An asparagine on a helix of the target sat in the middle of this binding site, met by both an aromatic ring and hydrogen bonds from the starting antibody. The target was the SEP domain of UBX domain-containing protein 3 from Schizosaccharomyces pombe, and the binder was an antibody Fv. Nothing was measured: the structures and outcomes all came from computational prediction.

Target sequence: PLRRTLYFWRNGFSVDDGPIYTYDDPANQEMLRYINSGRAPLHLLGVSMNQPIDVVVQHRMDEDYV

Starting design: VH: QVQLVQSGAEVKKPGASVKVSCKGSGYSSKIVFIHWVRQAPGQRLEWIGEILTYIGSTYYNQKFKGRVTLTVDISASTAYMELSSLRSEDTAVYYCARYSDSTREFVGMSVWGQGTLVTVSS VL: DVVMTQSPLSLPVTPGEPASISCRSSQSLLDDDGFNLLNWYLQKPGQSPQLLIYGASDRFSGVPDRFSGSGSGTDFTLKISRVEAEDVGVYYCMQAGEEPYTFGQGTKVEIK

The two are predicted to dock like this:
């Protein structure tokens, strides 16, 4: 299956080399609550419903994302 | 394994407040949602709210908004739930819960504390 | 609030036999991505709840494969293929699709 890494940075979260989703945006806070239900939204992962994916979480709370 | 250790049982009079603690680990280095859930005798589980550690964002069941305050002490890896203006119907076991430390199963409410009995009686 | 309704509320079982518990929600638990935001928990006597199934059908790590979840939308089922003595307790479904998160009434499984 396709692998995606979900990073939690000091200033927000990102998937692989993708853009930052800052914590102060209410839409991104809704995504965080959805992630807490056990899955990341497919549009965040950049995949379709039919792709098996393996999501791995990494915490980098001591760094901001560029 | 992550474990959540809660403070001990409380007996309170109507109108008082109670503050229940939930000690865990890793709050200074991870994003953790801490949920609070209660269970009155013979009743179903009832979600009270959640707090996102590090950031401090709180989300409350509207039933409790105005009476409940969720906080966290990051350096002590301890979350707190304070419930004010207690009534007899607030008598319940109060639980905290969070996701496990698995990097592949980021499921909220997968690890639960042992529960704290709060008894409200005159 | 989303209302969660379980049946049966009491389920006496003979060890080694299958068991089935139904959970219905007052609105669809499918999100925009087709995931069902439905969890199953077991609360053994004197213990805290423990997660069995998330996403309606995904077994949490360490949960025996005799537990399985199925269903979609508003109608969900938890099955135990062969009930063991340690499976006694109260089973709850919970929806995580809309705050406040809400639980079913519980199904008490006990050995007859």

Numbering runs sequentially along each chain, without a standard antibody scheme, and the central asparagine was target N36. Each mutant was built on the best design so far, called the template, and compared with it.

## Mutant 1: two glutamates

Heavy-chain T103->E changed a residue whose backbone hydrogen-bonded to that of target V57, while light-chain D33->E changed one that touched target L42 and bonded to its backbone. Should the binder carry both, the prediction went, its affinity would hold about steady. The starting design remained the template.

Both hydrogen bonds survived. Heavy-chain E103 also packed against target V56, and light-chain E33 formed a salt bridge with target R39. The cost of stripping water from charged groups may have offset those additions.

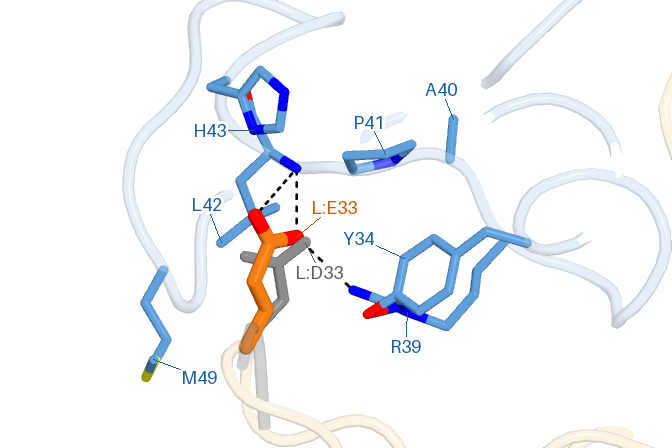
Light-chain D33->E, with the old side chain in gray, the new one in orange, and target residues including R39, P41 and L42 in blue. These views use one predicted model apiece and draw its polar contacts as dashes; the discussion ignores those that don't recur across predictions.

## Mutant 2: three loops at once

Heavy-chain L52->D, heavy-chain E105->W and light-chain A96->T replaced lightly engaged residues. The leucine had grazed target L32, the alanine had grazed target S37, and the glutamate had no stable partner. Note that this trio was expected to strengthen the complex. It became the template.

Heavy-chain W105 lay against target I35 and V57, light-chain T96 hydrogen-bonded to the backbone of target S37, and heavy-chain D52 made no lasting contact. Covering hydrophobic surface and giving a backbone group a hydroxyl partner could both have helped.

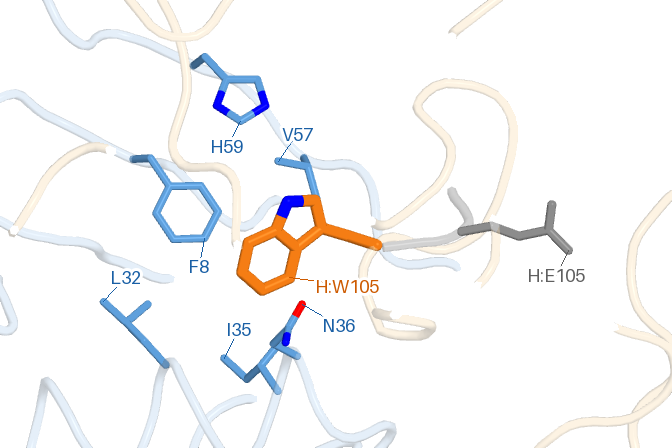
Heavy-chain E105->W beside target F8, I35 and V57.

## Mutant 3: the first loop of each chain

Heavy-chain S29->F and K30->N came with light-chain F35->R. The serine had brushed target H59 and M61, the lysine had rested on target H59, and the phenylalanine had covered target A40 and L42. Here's what the set did: it lowered predicted affinity, so the template stayed.

Neither new heavy-chain residue held on to the target. Light-chain R35 bonded to the backbone of target G38 and lay against target R39 and A40. Trading a hydrophobic contact for a positive charge beside another arginine may have been costly.

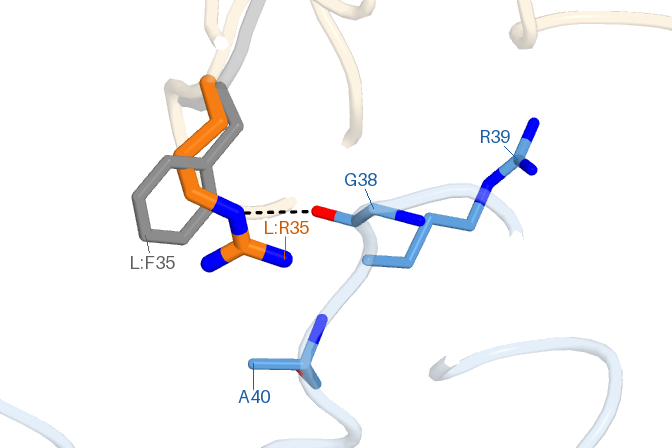
Light-chain F35->R near target G38, R39 and A40, with the old binder overlaid on the new pose.

## Mutant 4: heavy-chain positions 30 and 54

Heavy-chain K30->N and Y54->L replaced the lysine on target H59 and a tyrosine that touched target Y23 and M61 and bonded to the backbone of target R10. The takeaway for this pair: predicted binding deteriorated, and the template was kept.

The mutant could not be placed reliably on the target, so no contacts were available to explain the loss.

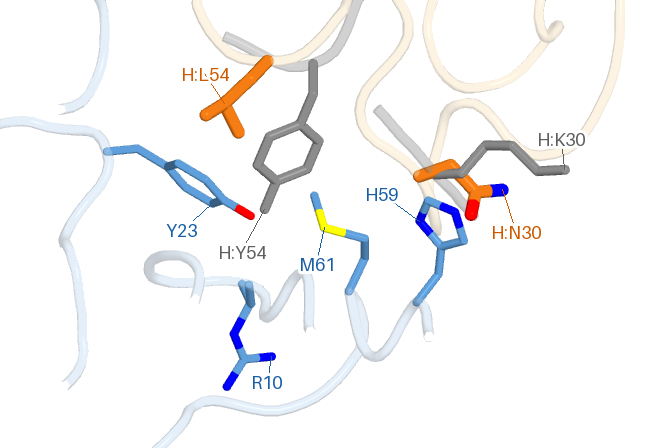
Heavy-chain Y54->L and K30->N with target R10, Y23, H59 and M61.

## Mutant 5: an amide and a ring

Heavy-chain K30->N, at the contact with target H59, was next paired with light-chain G97->F, where glycine had no regular partner. Binding was modelled for the pair, which helped it. Both substitutions entered the template.

Heavy-chain N30 stayed against target H59 and added a hydrogen bond to it. Light-chain F97 bonded to target R39 through its own backbone, so its ring may have acted by shaping the loop. Neither substitution could be credited alone, and the asparagine had already appeared in two poorer mutants.

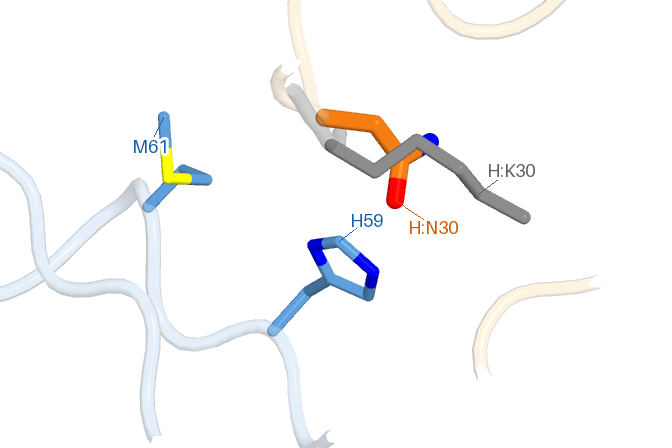
Heavy-chain K30->N beside target H59 and M61.

## Mutant 6: alanine and aspartate

Heavy-chain N30->A replaced the asparagine bonded to target H59, and heavy-chain Y54->D replaced the tyrosine contacting target R10, Y23 and M61. By the prediction, the pair likely disfavored complex formation, and by a large margin. It was not carried forward.

No dependable binding arrangement emerged. A carboxylate would plausibly be a poor match for an aromatic ring and a methionine, and alanine could not supply the amide's hydrogen bond.

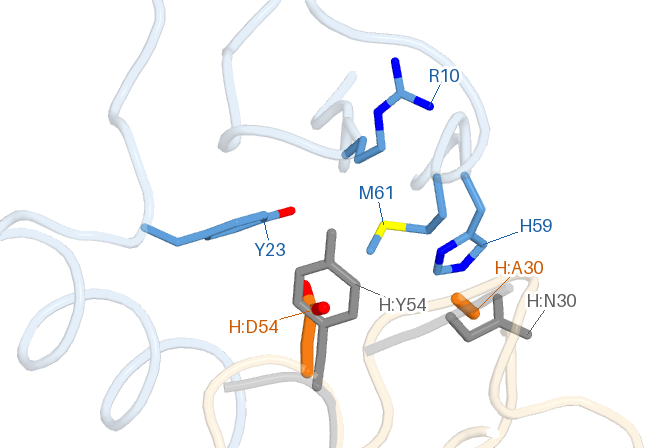
Heavy-chain Y54->D and N30->A with target R10, Y23, H59 and M61.

## Mutant 7: glutamine in CDR-H3

Heavy-chain T103->Q changed a residue that by then only skimmed target V55. Should the binder carry it, affinity was predicted to stay about level. The template was unchanged.

Glutamine merely brushed target D54 and V55, suggesting that this side chain had little to grip.

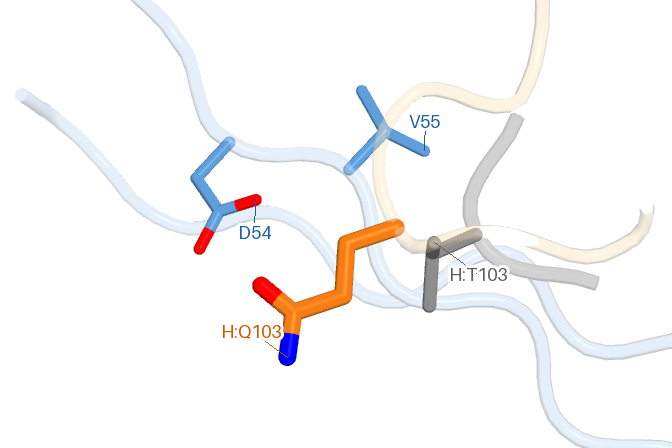
Heavy-chain T103->Q near target D54 and V55, with the old binder overlaid on the new pose.

## Mutant 8: two smaller polar residues

Heavy-chain F33->T replaced a ring lying across target L32, R33 and N36, while light-chain Y101->N replaced one that hardly reached target S37. Note that these substitutions were expected to weaken the complex. Neither was kept.

Heavy-chain T33 hydrogen-bonded to target N36, but heavy-chain H35 lost its own bond there, and light-chain N101 found no stable partner. A small polar group probably could not replace broad packing against the helix.

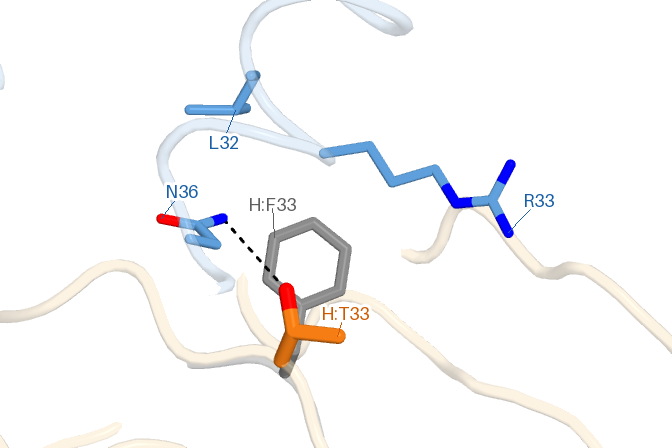
Heavy-chain F33->T beside target L32, R33 and N36.

## Mutant 9: isoleucine in CDR-L1

Light-chain D32->I altered a residue in glancing contact with target M49. Here's what it did to the binder: it left predicted affinity about the same, and the template stood.

Isoleucine came only as close as a graze, probably too distant for its hydrophobicity to matter.

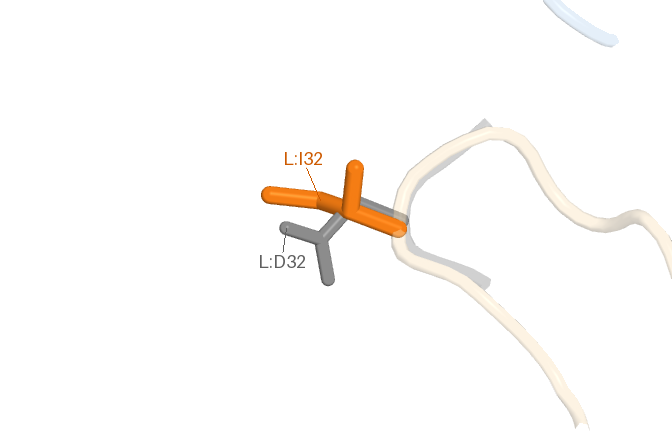
Light-chain D32->I, with no target residue close enough to be drawn.

## Mutant 10: an isomer and a hydroxyl

Heavy-chain I31->L changed a residue touching target F8, Y23 and M61, and heavy-chain F33->Y changed the ring on target L32, R33 and N36. The takeaway here was that computed binding deteriorated. The template stayed.

Heavy-chain Y33 kept the same helix partners, whereas heavy-chain L31 retained only target Y23. That lost packing may explain the decline, though a cost from the added hydroxyl could not be excluded.

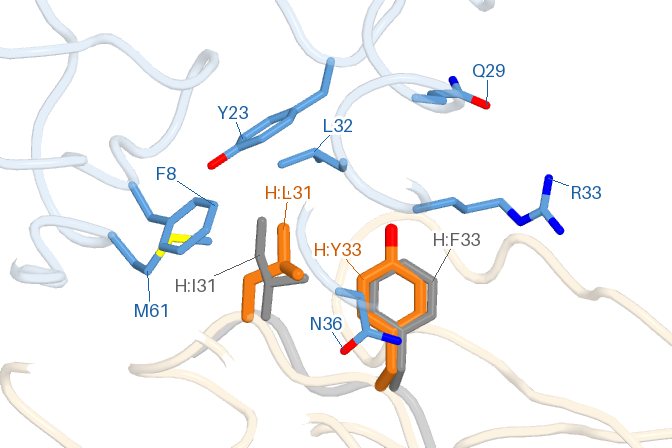
Heavy-chain F33->Y and I31->L among target F8, Y23, L32, R33, N36 and M61.

## Mutant 11: leucine in CDR-H2

Heavy-chain Y54->L, this time alone, replaced the tyrosine that packed against target Y23 and M61 and bonded to the backbone of target R10. Binding was computed for this substitution, which helped it, and the mutant became the template.

Leucine gave up the hydrogen bond but reached target F8 and L32 as well as Y23 and M61. Nearby, heavy-chain V32 took over from I31 against target F8. A compact hydrophobic side chain apparently fitted this patch well, but context mattered: mutant 4 differed only in lacking light-chain F97 and had fared poorly. The contacts did not explain that dependence.

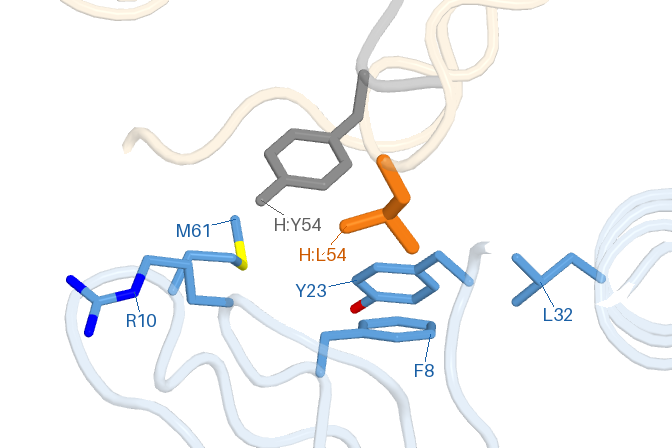
Heavy-chain Y54->L among target F8, R10, Y23, L32 and M61.

## Mutant 12: two heavy-chain acids

Heavy-chain N30->E changed the residue resting on target H59 and M61, while heavy-chain T103->E changed the one skimming target V55. In the model, the pair likely disfavored complex formation, so it was dropped.

Heavy-chain E30 bonded to target H59 but left M61, and heavy-chain L54 lost target F8 and L32. Heavy-chain E103 stayed peripheral and had been tolerated in mutant 1, making the other glutamate the likelier cause.

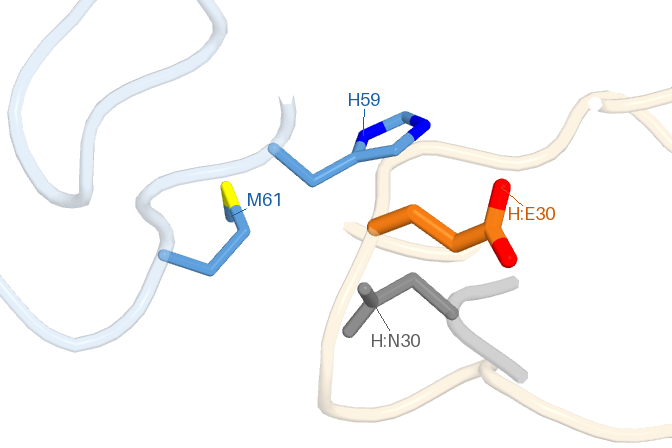
Heavy-chain N30->E beside target H59 and M61.

## Mutant 13: CDR-H3 and CDR-L1

Heavy-chain T103->S and W105->F replaced residues that respectively grazed and pressed against target V55. Light-chain F35->R replaced the ring on target A40 and L42. Should the binder carry all three, its affinity was expected to fall. The template was retained.

The binder shifted on the target. Heavy-chain F105 touched target A40 and V55, while heavy-chain S103 remained marginal. Light-chain R35 again left target L42 for G38 and R39, echoing mutant 3 and casting suspicion on the arginine without isolating it.

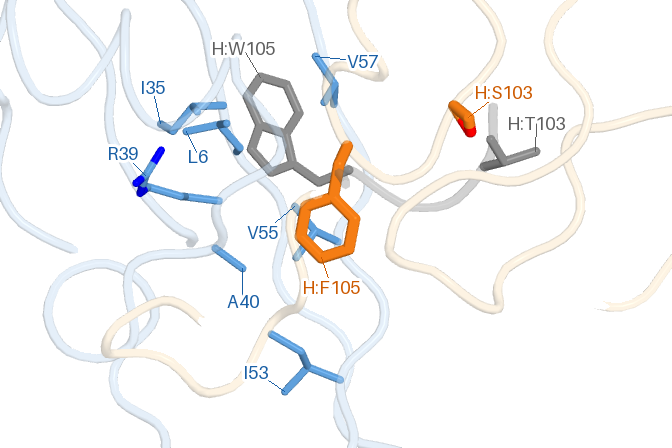
Heavy-chain W105->F and T103->S near target I35, A40, V55 and V57.

## Mutant 14: leucine and serine in CDR-H1

Heavy-chain N30->L altered the contact with target H59 and M61, and heavy-chain F33->S altered the contact with target L32 and N36. Note that this pair was expected to weaken the complex greatly. The template stayed.

The prediction gave no trustworthy placement. Loss of the ring against the helix was a plausible cause, as in mutant 8, but the leucine may have contributed.

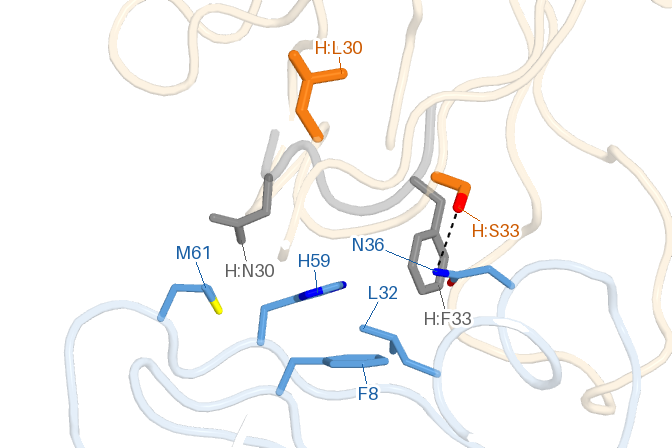
Heavy-chain F33->S and N30->L with target L32, N36, H59 and M61.

## Mutant 15: three larger side chains

Heavy-chain H35->Y, T103->I and R104->W came together. The histidine had bonded to target N36, while the other two had only brushed the target strand around V55. Here's what they did: they lowered modelled affinity, and none was kept.

Heavy-chain Y35 bonded to both the side chain and backbone of target N36. Heavy-chain I103 and W104 made backbone bonds with target V55, and the tryptophan touched target I53. These gains did not explain the outcome, though packing was lost elsewhere, including that of heavy-chain F33 on target L32.

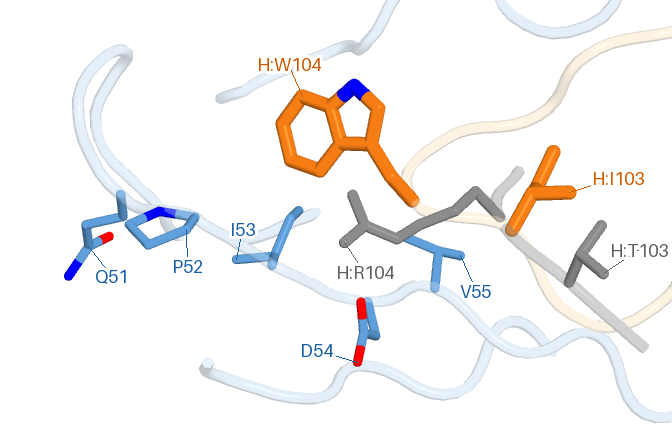
Heavy-chain R104->W and T103->I along target I53, D54 and V55.

## Mutant 16: two arginines and a serine

Heavy-chain N30->R and L54->R were joined by light-chain T96->S. The asparagine had touched target H59 and M61, the leucine had covered the patch around target F8, and the threonine had bonded to target S37. The takeaway for the trio: predicted binding deteriorated, leaving the template in place.

The binder moved, although light-chain S96 kept its bond and heavy-chain R30 bonded to target H59. Heavy-chain R54 reached the backbone of target R10 but gave up target F8, Y23 and L32, probably a poor exchange on such a nonpolar surface.

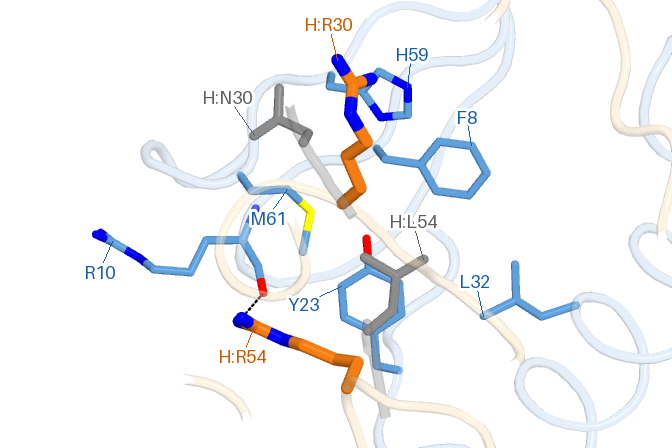
Heavy-chain L54->R and N30->R among target F8, R10, Y23, L32, H59 and M61.

## Mutant 17: two conservative substitutions

Heavy-chain L54->I changed the residue on target F8, Y23, L32 and M61, while light-chain D31->E lengthened the acid paired with target R39. Binding was modelled for the pair, which neither clearly helped nor hurt it. The template stood.

Light-chain E31 preserved the salt bridge and added packing against target R39, while heavy-chain I54 held only target Y23 and M61. Keeping the same chemistry at both positions was apparently enough.

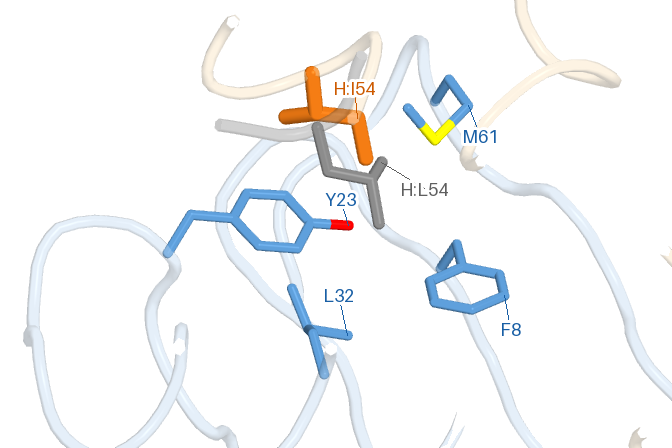
Heavy-chain L54->I beside target F8, Y23, L32 and M61.

## The best design and the target's preferences

Mutant 11 was the best overall, predicted to bind far better than the start, with moderate confidence in its modelled interface. It carried heavy-chain K30->N, L52->D, Y54->L and E105->W, plus light-chain A96->T and G97->F.

Final design: VH: QVQLVQSGAEVKKPGASVKVSCKGSGYSSNIVFIHWVRQAPGQRLEWIGEIDTLIGSTYYNQKFKGRVTLTVDISASTAYMELSSLRSEDTAVYYCARYSDSTRWFVGMSVWGQGTLVTVSS VL: DVVMTQSPLSLPVTPGEPASISCRSSQSLLDDDGFNLLNWYLQKPGQSPQLLIYGASDRFSGVPDRFSGSGSGTDFTLKISRVEAEDVGVYYCMQTFEEPYTFGQGTKVEIK

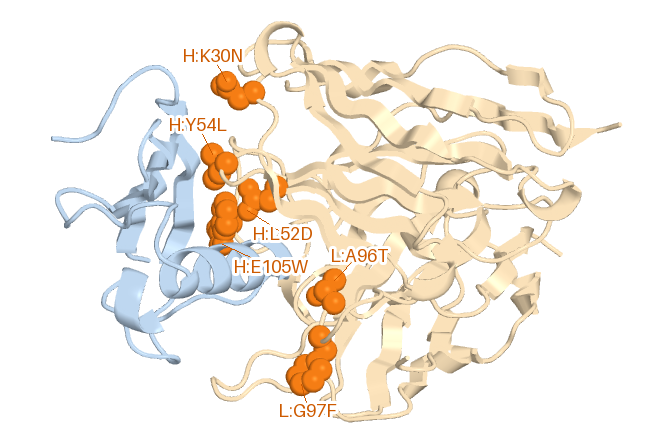
The final complex, with the target in pale blue, the binder in pale orange, and side chains that differ from the start as orange spheres.

The predictions favored hydrophobic packing around a hydrogen-bonded center. On the helix, that meant phenylalanine at heavy-chain 33 against target L32 and N36, with heavy-chain H35 and E50 as polar partners for the asparagine. The patch of target F8, Y23, L32 and M61 suited leucine at heavy-chain 54, or perhaps isoleucine, when light-chain F97 was present. The favored design also placed a small amide, heavy-chain N30, beside target H59 and a large ring, heavy-chain W105, on target V55.

From the light chain, the predictions favored a ring at 35 over target A40 and L42, a hydroxyl at 96 for the backbone of target S37, and acids at 31 and 99 opposite target R39 and R33. Light-chain 32 and heavy-chain 103 appeared tolerant of change.

The warnings all came from combined substitutions, so they were less certain. The predictions argued against charged residues at heavy-chain 54, arginine at light-chain 35, replacing heavy-chain N30 or F33, and giving up hydrophobic packing for an extra hydrogen bond.